Nanobody side chains at a tyrosine-bearing loop of an AIG2-like protein

A tyrosine on a loop of the target, touched by all three binding loops (CDRs) of the starting nanobody, is the most distinctive residue of this site. The target is an AIG2-like gamma-glutamyl cyclotransferase from Alphaproteobacteria. All structures and effects on binding described here are computed predictions, not laboratory measurements.

Target sequence: MTTDNQKEYLFTYGTLQQDGVQQSTFGRVLEGKEDELPGYMQQVIEITDPEVTRKSGRHAHRIAVKCDDPTKSVKGKVLEVTKAELQATDEYEVSDYKRTRVTLKSGTEAWAYVKRA

Starting nanobody: DVQLVESGGGVVQPGGSLRLSCVASGYILRKSAMGWYRQAPGKEREKVAHILSKGFTNYADSAKGRFTISRDESKNTVYLQMNSLRPEDTAAYYCRAIALFSDDDYWGQGTLVTVSS

Co-folded model of the target and the binder:
């Protein structure tokens, strides 16, 4: 396994951007840079569960959705991960998301979790 | 505010056991990694254990072999079974629901655990 060709890049626009979340998830803080995912926008998904919405200031969460407007982008971080760490991240995936290959504003090829079509 | 409700804390002698409960909505349990964190006075909050939506678990080194995280979806509850308690386990214990790929990050209000002779 060569490090250059078998390193994986993961673009995150969610809580995984935080050092503390990286530490609790992977046991380490990852190497990362700010980047943007062009051609996507964050869509607000309303939470309709009454148990969740009562008295909360949070009726919604955001998910990246592909759009045809090249001036739209989602800001986040690109993280350098191992293949094993990428597979561990898949264990957090729920049916709303799909891991997708993307090209970031920097030109970096990466994986991102975006809304399942 | 999303309601994550912890219970089961109390005062126990060293070597004793407690079982913490965190009641959450079924939506939250299906869409989030659930975790237990703790904060001793004057210390930073630290991860104790996570259970993922697919059932995979992980533990902080301080908890391995003594604590068990589990989930009962029929009761919308996540548990932390704490055995062989030590004075250094004294802390406020918090339930957390977190989604890595979105901005969802919810905390309960905590339940106090005191281990003293």

Numbering is sequential along each chain rather than by an antibody scheme. The tyrosine is the target's Tyr92, and the binder's CDR3 runs past it to reach target Thr15 and Tyr97. Every swap is in the binder, and each variant is compared with the parent sequence, the best design up to that point.

The variant with Lys31Arg, Ala33Pro and Ile98Leu ranks far worse. In the parent, Lys31 of CDR1 forms a salt bridge with target Asp96, Ala33 rests on target Tyr92, and Ile98 of CDR3 meets target Thr15 and Val21. Proline could strain the backbone, but no reliable pose emerges and the cause cannot be isolated.

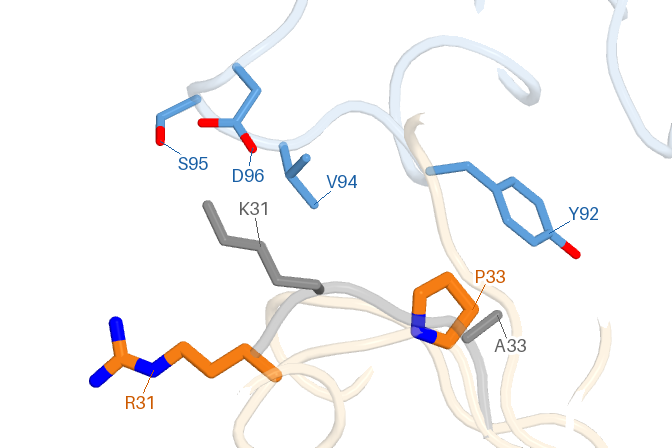
Lys31Arg and Ala33Pro are laid onto the parent's pose near target Tyr92 and Asp96, with old side chains gray, new ones orange and target residues blue. The close-ups each come from a single predicted structure, whose polar contacts are dashed; a bond that most other predictions lack is treated as absent in the text.

Combining Gly26Thr, Leu52Phe and Phe101Ile weakens the modelled interaction. Gly26 only grazes the target, whereas Leu52 of CDR2 lies against target Glu91 and Tyr92, and Phe101 of CDR3 sits among target Thr89, Tyr92, Glu93, Tyr97 and Tyr113. Isoleucine may fill that aromatic pocket poorly, although the variant's placement is too uncertain to tell.

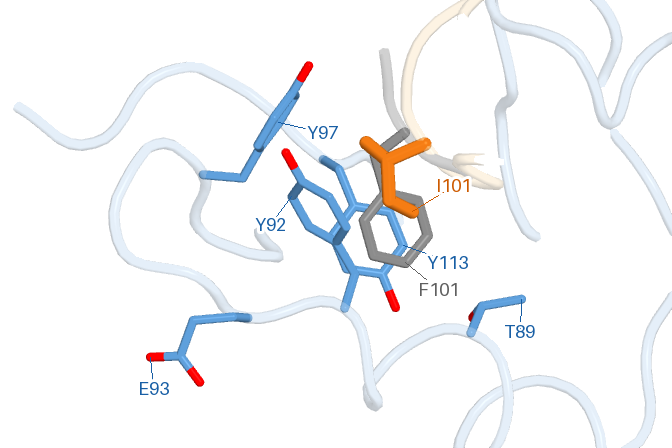
Phe101Ile is shown with target Thr89, Tyr92, Glu93, Tyr97 and Tyr113.

Tyr27Leu, Leu100Met and Phe101Arg together are strongly disfavored by the calculation, and the docking is again unresolved. The variant gives up the Tyr27 ring, which covers target Ile47, Asp49, Val52 and His61, and alters the leucine that touches target Leu16 and Tyr92. It also puts a charge in place of the Phe101 ring, and any of these changes could be costly.

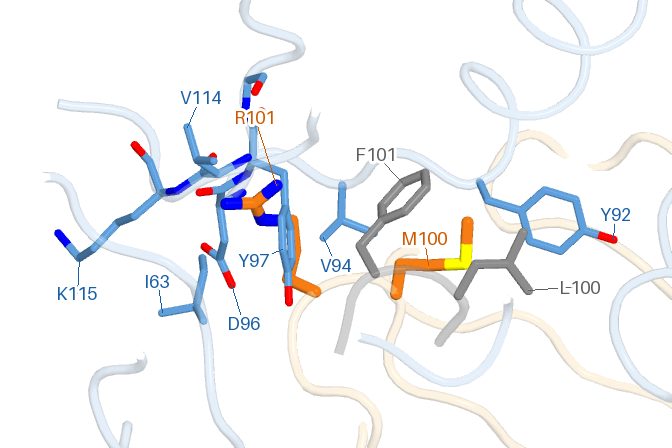
Phe101Arg and Leu100Met are overlaid on the parent's pose near target Tyr92, Val94 and Tyr97.

With Ala33Phe, Leu100Glu and Asp103Tyr, the nanobody is much less likely to bind, by the model. Tyrosine cannot keep the salt bridge from Asp103 to target Arg62, glutamate brings charge to a nonpolar contact, and phenylalanine needs far more room than alanine. Without a dependable pose, these remain possible explanations only.

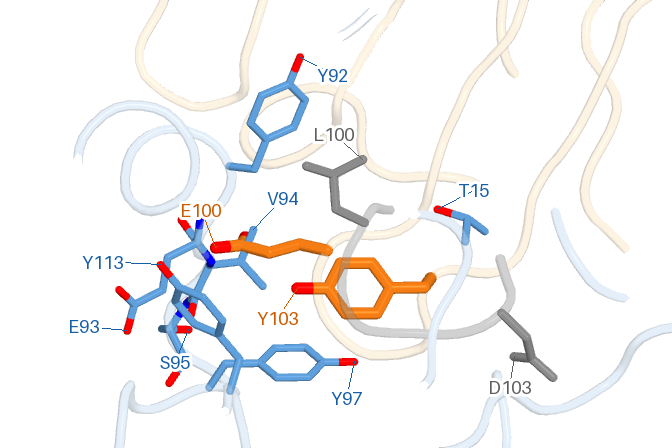
Asp103Tyr and Leu100Glu are overlaid on the parent's pose, with target Thr15, Tyr92 and Tyr97.

Leu100Tyr alone underperforms badly in silico. The parent's leucine fits against target Leu16 and Tyr92 while its backbone hydrogen-bonds to that of target Thr15. The variant has no settled pose, which suggests that a long, rigid ring with a polar tip does not suit this space.

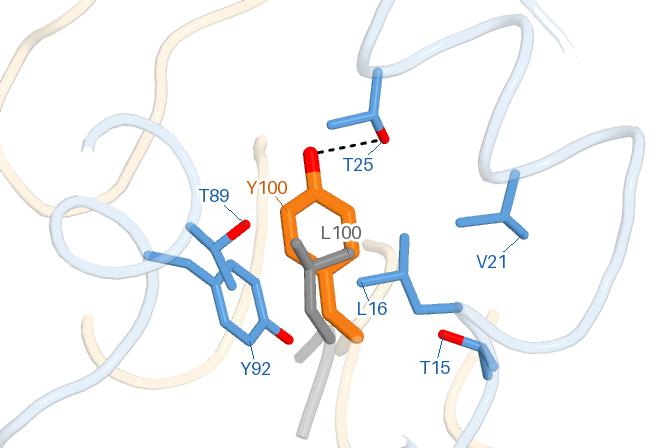
Leu100Tyr is shown with target Thr15, Leu16, Val21 and Tyr92.

A variant carrying Ala99Thr, Leu100Ser and Asp103Gln also ranks far worse. Threonine enlarges a residue whose backbone bonds to target Thr15, serine offers little nonpolar surface to target Leu16, and glutamine lacks the charge that pairs with target Arg62. The model cannot place this binder with confidence, so the individual costs are unknown.

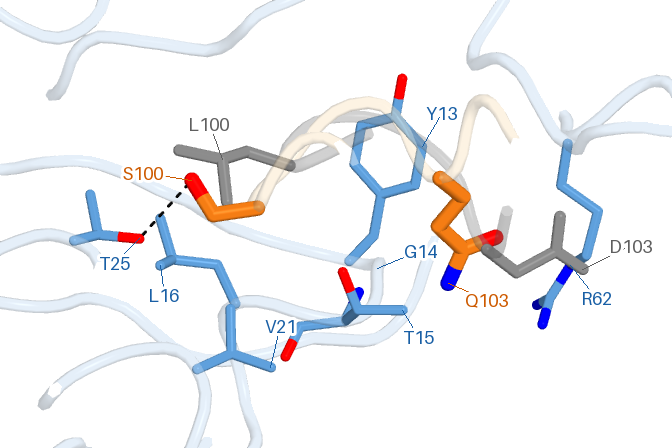
Leu100Ser and Asp103Gln appear with target Thr15, Leu16 and Arg62.

Lys31Arg, Phe101Tyr and Ser102Gly strengthen the modelled interaction, and this variant becomes the parent sequence. Tyr101 stays against target Tyr97 and Tyr113, reaches Val94 and hydrogen-bonds to the backbone of Tyr92, as a ring with a hydroxyl can. Arg31 trades the salt bridge for contact with target Tyr97, while Gly102 keeps the backbone bond to target Thr15.

The pose also shifts. Binder Ala33 and Leu52 draw away from target Tyr92, Leu52 meets target Phe26, and framework Tyr37 bonds to target Ser24. The gain belongs to the swaps as a set.

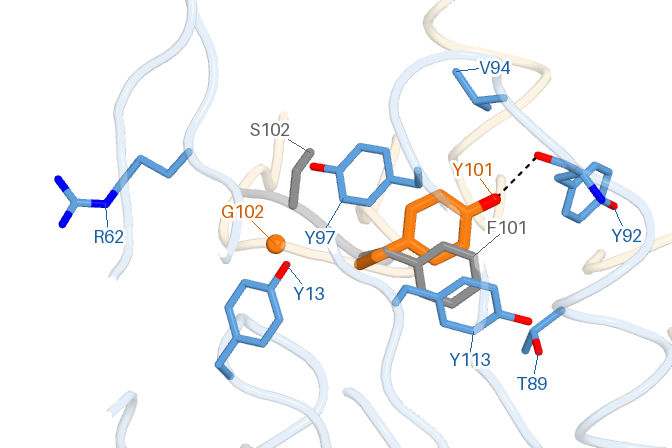
Phe101Tyr and Ser102Gly are shown with target Tyr13, Tyr92, Val94, Tyr97 and Tyr113.

Adding Ser32His, Ala99Phe and Asp104Glu gives a variant that outperforms its parent in silico, and all three are kept. Ala99 made only glancing contact, but Phe99 lies against target Tyr97 and bonds through its backbone to target Thr15. The longer Glu104 hydrogen-bonds to target His61, which aspartate only brushed, while His32 just grazes target Tyr92. Extra reach in CDR3 plausibly explains the gain, though no swap is isolated here.

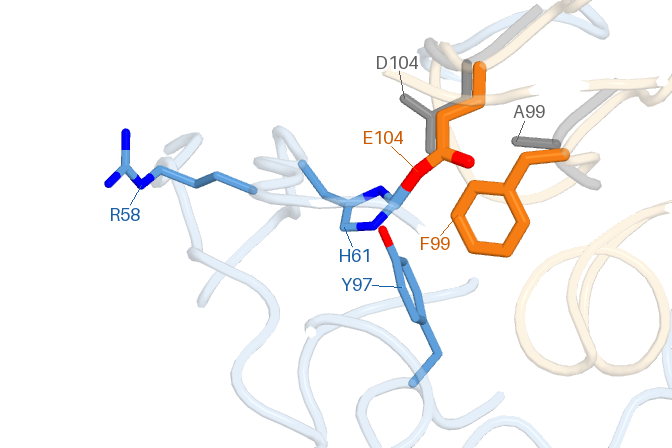
Asp104Glu and Ala99Phe are shown with target Arg58, His61 and Tyr97.

Gly55Ser, on its own, is favored by the calculation and joins the parent sequence. This CDR2 glycine had no lasting contact, whereas serine hydrogen-bonds to target Glu91 on a helix. A small hydroxyl is a natural partner for a carboxylate, and that bond is the likeliest source of the gain. Binder Arg30 also acquires a backbone bond to target Glu93.

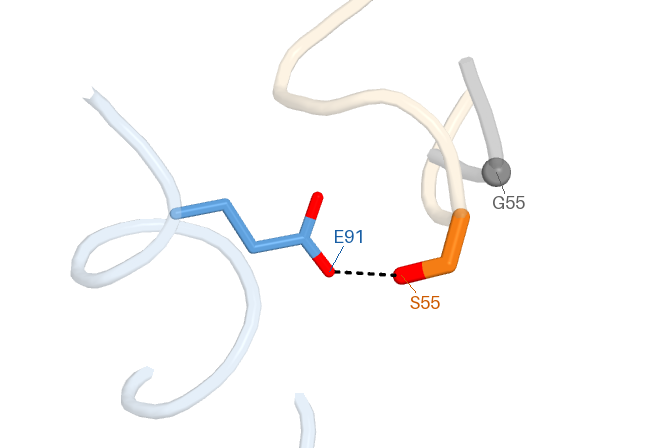
Gly55Ser is shown beside target Glu91.

The variant with Leu52Ile, Phe99Ile and Tyr101Phe ranks far worse. Ile52 still meets target Thr25, Phe26 and Ala88 but loses a backbone bond to target Tyr92. Ile99 no longer reaches target Val94 or Tyr97. Phe101 remains in the pocket, but without the hydroxyl that in this parent bonds to the backbone of target Thr89. Several modest losses appear to add up.

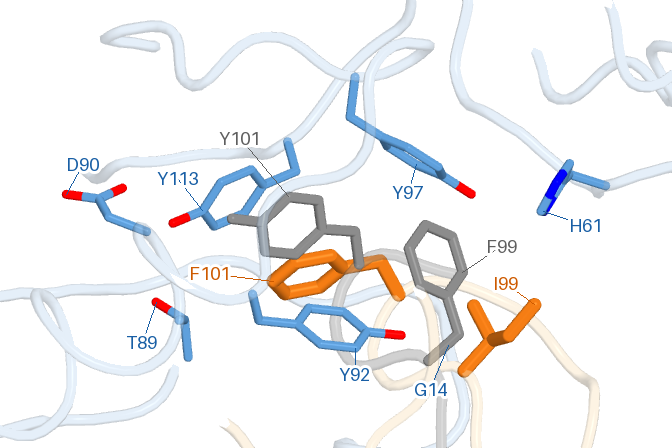
Tyr101Phe and Phe99Ile are shown with target His61, Thr89, Tyr92, Tyr97 and Tyr113.

Gly26Glu, Ser55Gln and Leu100Ile make binding less likely, by the model. Neither Glu26 nor Gln55 holds a stable contact, so the bond from position 55 to target Glu91 disappears. Ile100 retains target Leu16 and Thr89 and adds Tyr92. The missing serine bond is a reasonable suspect, given its earlier benefit, although binder Ile98 also leaves target Thr15.

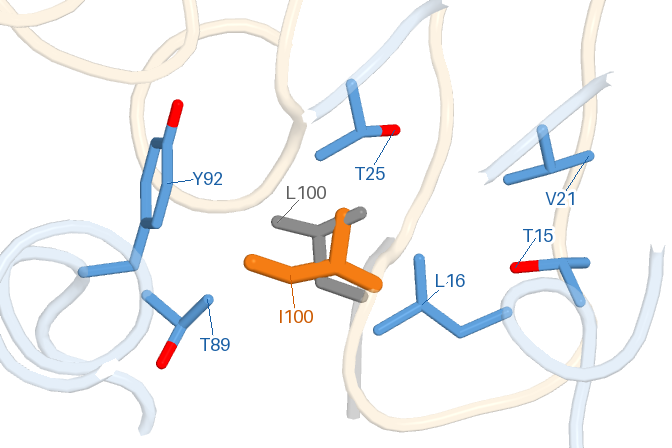
Leu100Ile is shown with target Thr15, Leu16, Thr89 and Tyr92.

The single swap Tyr101Met makes the modelled interaction much weaker. Methionine still touches target Tyr97 and Tyr113, but loses Thr89, Tyr92 and Val94, along with the hydrogen bond. A flexible nonpolar chain apparently cannot span this pocket as a broad, hydroxyl-tipped ring does.

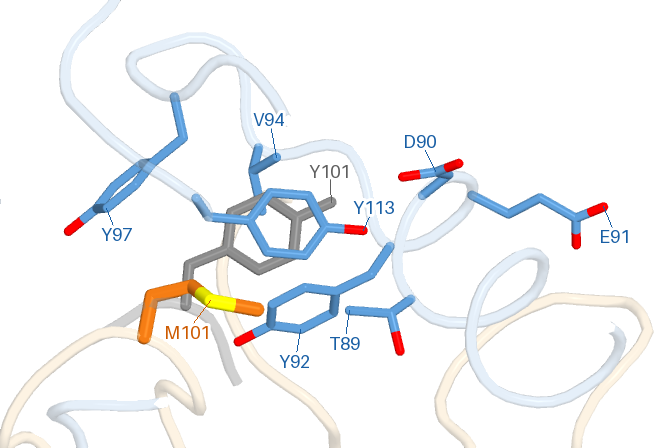
Tyr101Met is shown among target Thr89, Tyr92, Val94, Tyr97 and Tyr113.

Ala33Gly, Leu52Val and Phe56Leu are heavily disfavored by the calculation. Each shrinks a side chain, and Gly33 loses even alanine's light touch on the target. Val52 contacts target Tyr92 in place of Thr25, Phe26 and Ala88, while Leu56 keeps target Phe26 and Ala88 but loses Glu85. CDR2 probably needs its bulk to cover this helical surface.

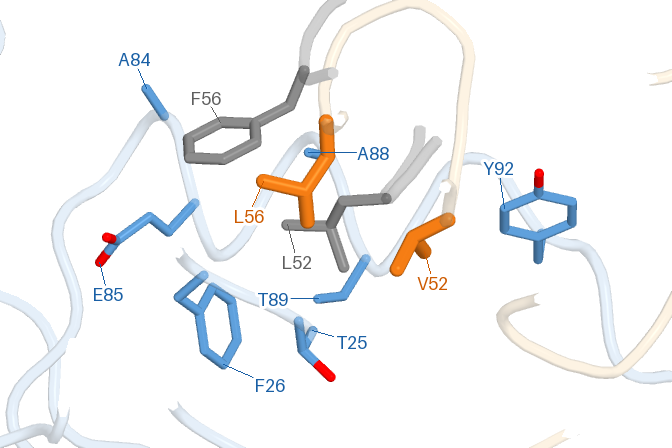
Phe56Leu and Leu52Val are shown with target Thr25, Phe26, Glu85, Ala88 and Tyr92.

A combination of Leu52Ser, Ser55Glu and Tyr101Trp underperforms by a wide margin in silico. Ser52 gives up the leucine's nonpolar contacts, and Glu55 finds no partner, perhaps because target Glu91 carries the same charge. Trp101 reaches target Leu16 but loses Tyr92, Val94 and the bond to Thr89. The binder also moves, breaking its framework contacts with target Ser24, so tryptophan cannot be judged separately.

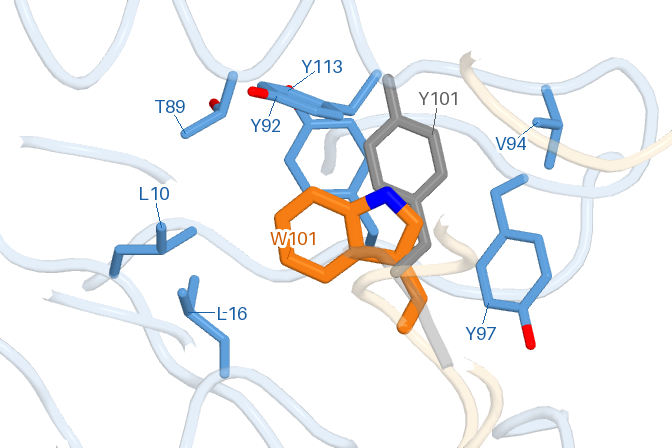
Tyr101Trp is shown with target Leu16, Thr89, Tyr92, Tyr97 and Tyr113.

With Arg31Ser, His32Met and Leu100Ile, the variant ranks worse. Ser31 loses the arginine's contact with target Val94, and Met32 is as marginal as histidine was. Ile100 leaves target Leu16 and Thr89 for Tyr92, and both it and Ser31 make backbone bonds to that tyrosine. The new bonds seem not to repay the lost packing, but isoleucine kept those same contacts in an earlier variant, so it need not be the cause.

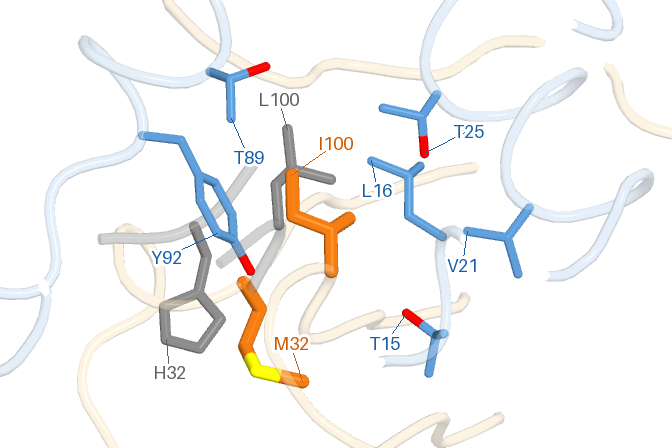
Leu100Ile and His32Met are shown with target Leu16, Thr25, Thr89 and Tyr92.

By the model, Phe99Asp alone leaves the nanobody far less likely to bind. The backbone bond to target Thr15 survives, but contact with target Val94 and Tyr97 is gone, as is the bond from binder Glu104 to target His61. A short, charged side chain is presumably a poor substitute for a ring on this nonpolar patch.

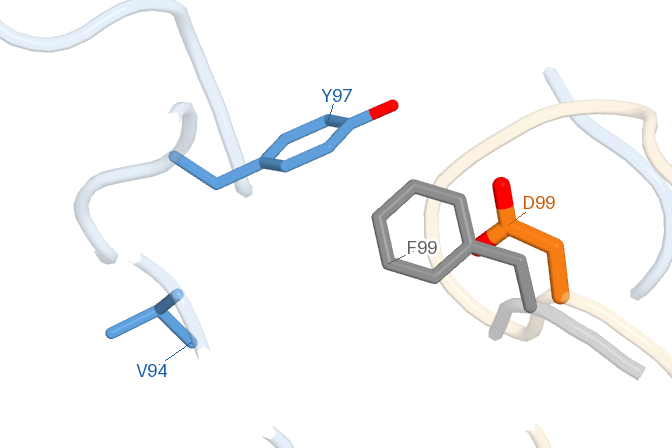
Phe99Asp is shown beside target Val94 and Tyr97.

Ser53Gly, Asn58Arg and Leu100His greatly weaken the modelled interaction. Gly53 loses the serine's hydrogen bond to target Glu91. Arg58 gives up the asparagine's bonds to the backbone of target Ser24 and Thr25, and comes close to the like charge of target Arg28. In a shifted pose, His100 leaves target Leu16 and Thr89 for His61, Glu93 and Val94. CDR1 gains salt bridges to target Asp49 and Glu51, but these apparently do not compensate.

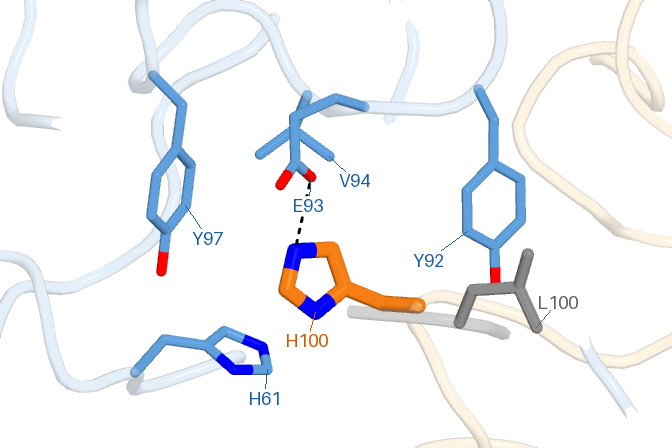
Leu100His is shown with the old binder laid onto the new pose, near target His61, Tyr92, Glu93 and Val94.

The best design overall carries Lys31Arg, Ser32His, Gly55Ser, Ala99Phe, Phe101Tyr, Ser102Gly and Asp104Glu. It ranks far better than the starting nanobody, and its interface is predicted with confidence.

Final nanobody: DVQLVESGGGVVQPGGSLRLSCVASGYILRRHAMGWYRQAPGKEREKVAHILSKSFTNYADSAKGRFTISRDESKNTVYLQMNSLRPEDTAAYYCRAIFLYGDEDYWGQGTLVTVSS

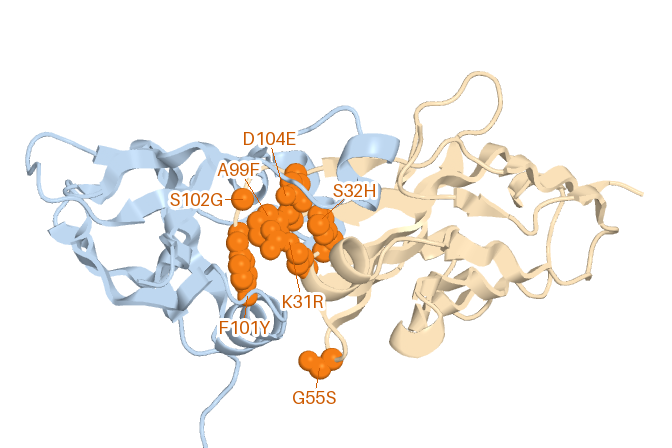
The whole final complex is shown with the target pale blue, the binder pale orange and the side chains that differ from the start as orange spheres.

The predictions favor a binder whose CDR3 fills the region around target Tyr92 and Tyr97 with well-fitted rings and nonpolar side chains. Single swaps support tyrosine over methionine at binder position 101, phenylalanine over aspartate at 99, and leucine over tyrosine at 100, next to target Leu16. They also support serine over glycine at 55, facing target Glu91.

Evidence from combined swaps is less direct, but favors keeping Leu52 and Phe56 against target Phe26 and Ala88, with Ser53 and Asn58 as hydrogen-bonding partners. The same holds for Tyr27 over target Ile47 and Val52, and for Asp103 and Glu104 beside target Arg62 and His61. The calculations argue against giving up the rings at 99 and 101, putting polar or oversized residues at 100, trimming the nonpolar side chains of CDR2, and placing like charges near target Glu91 or Arg28.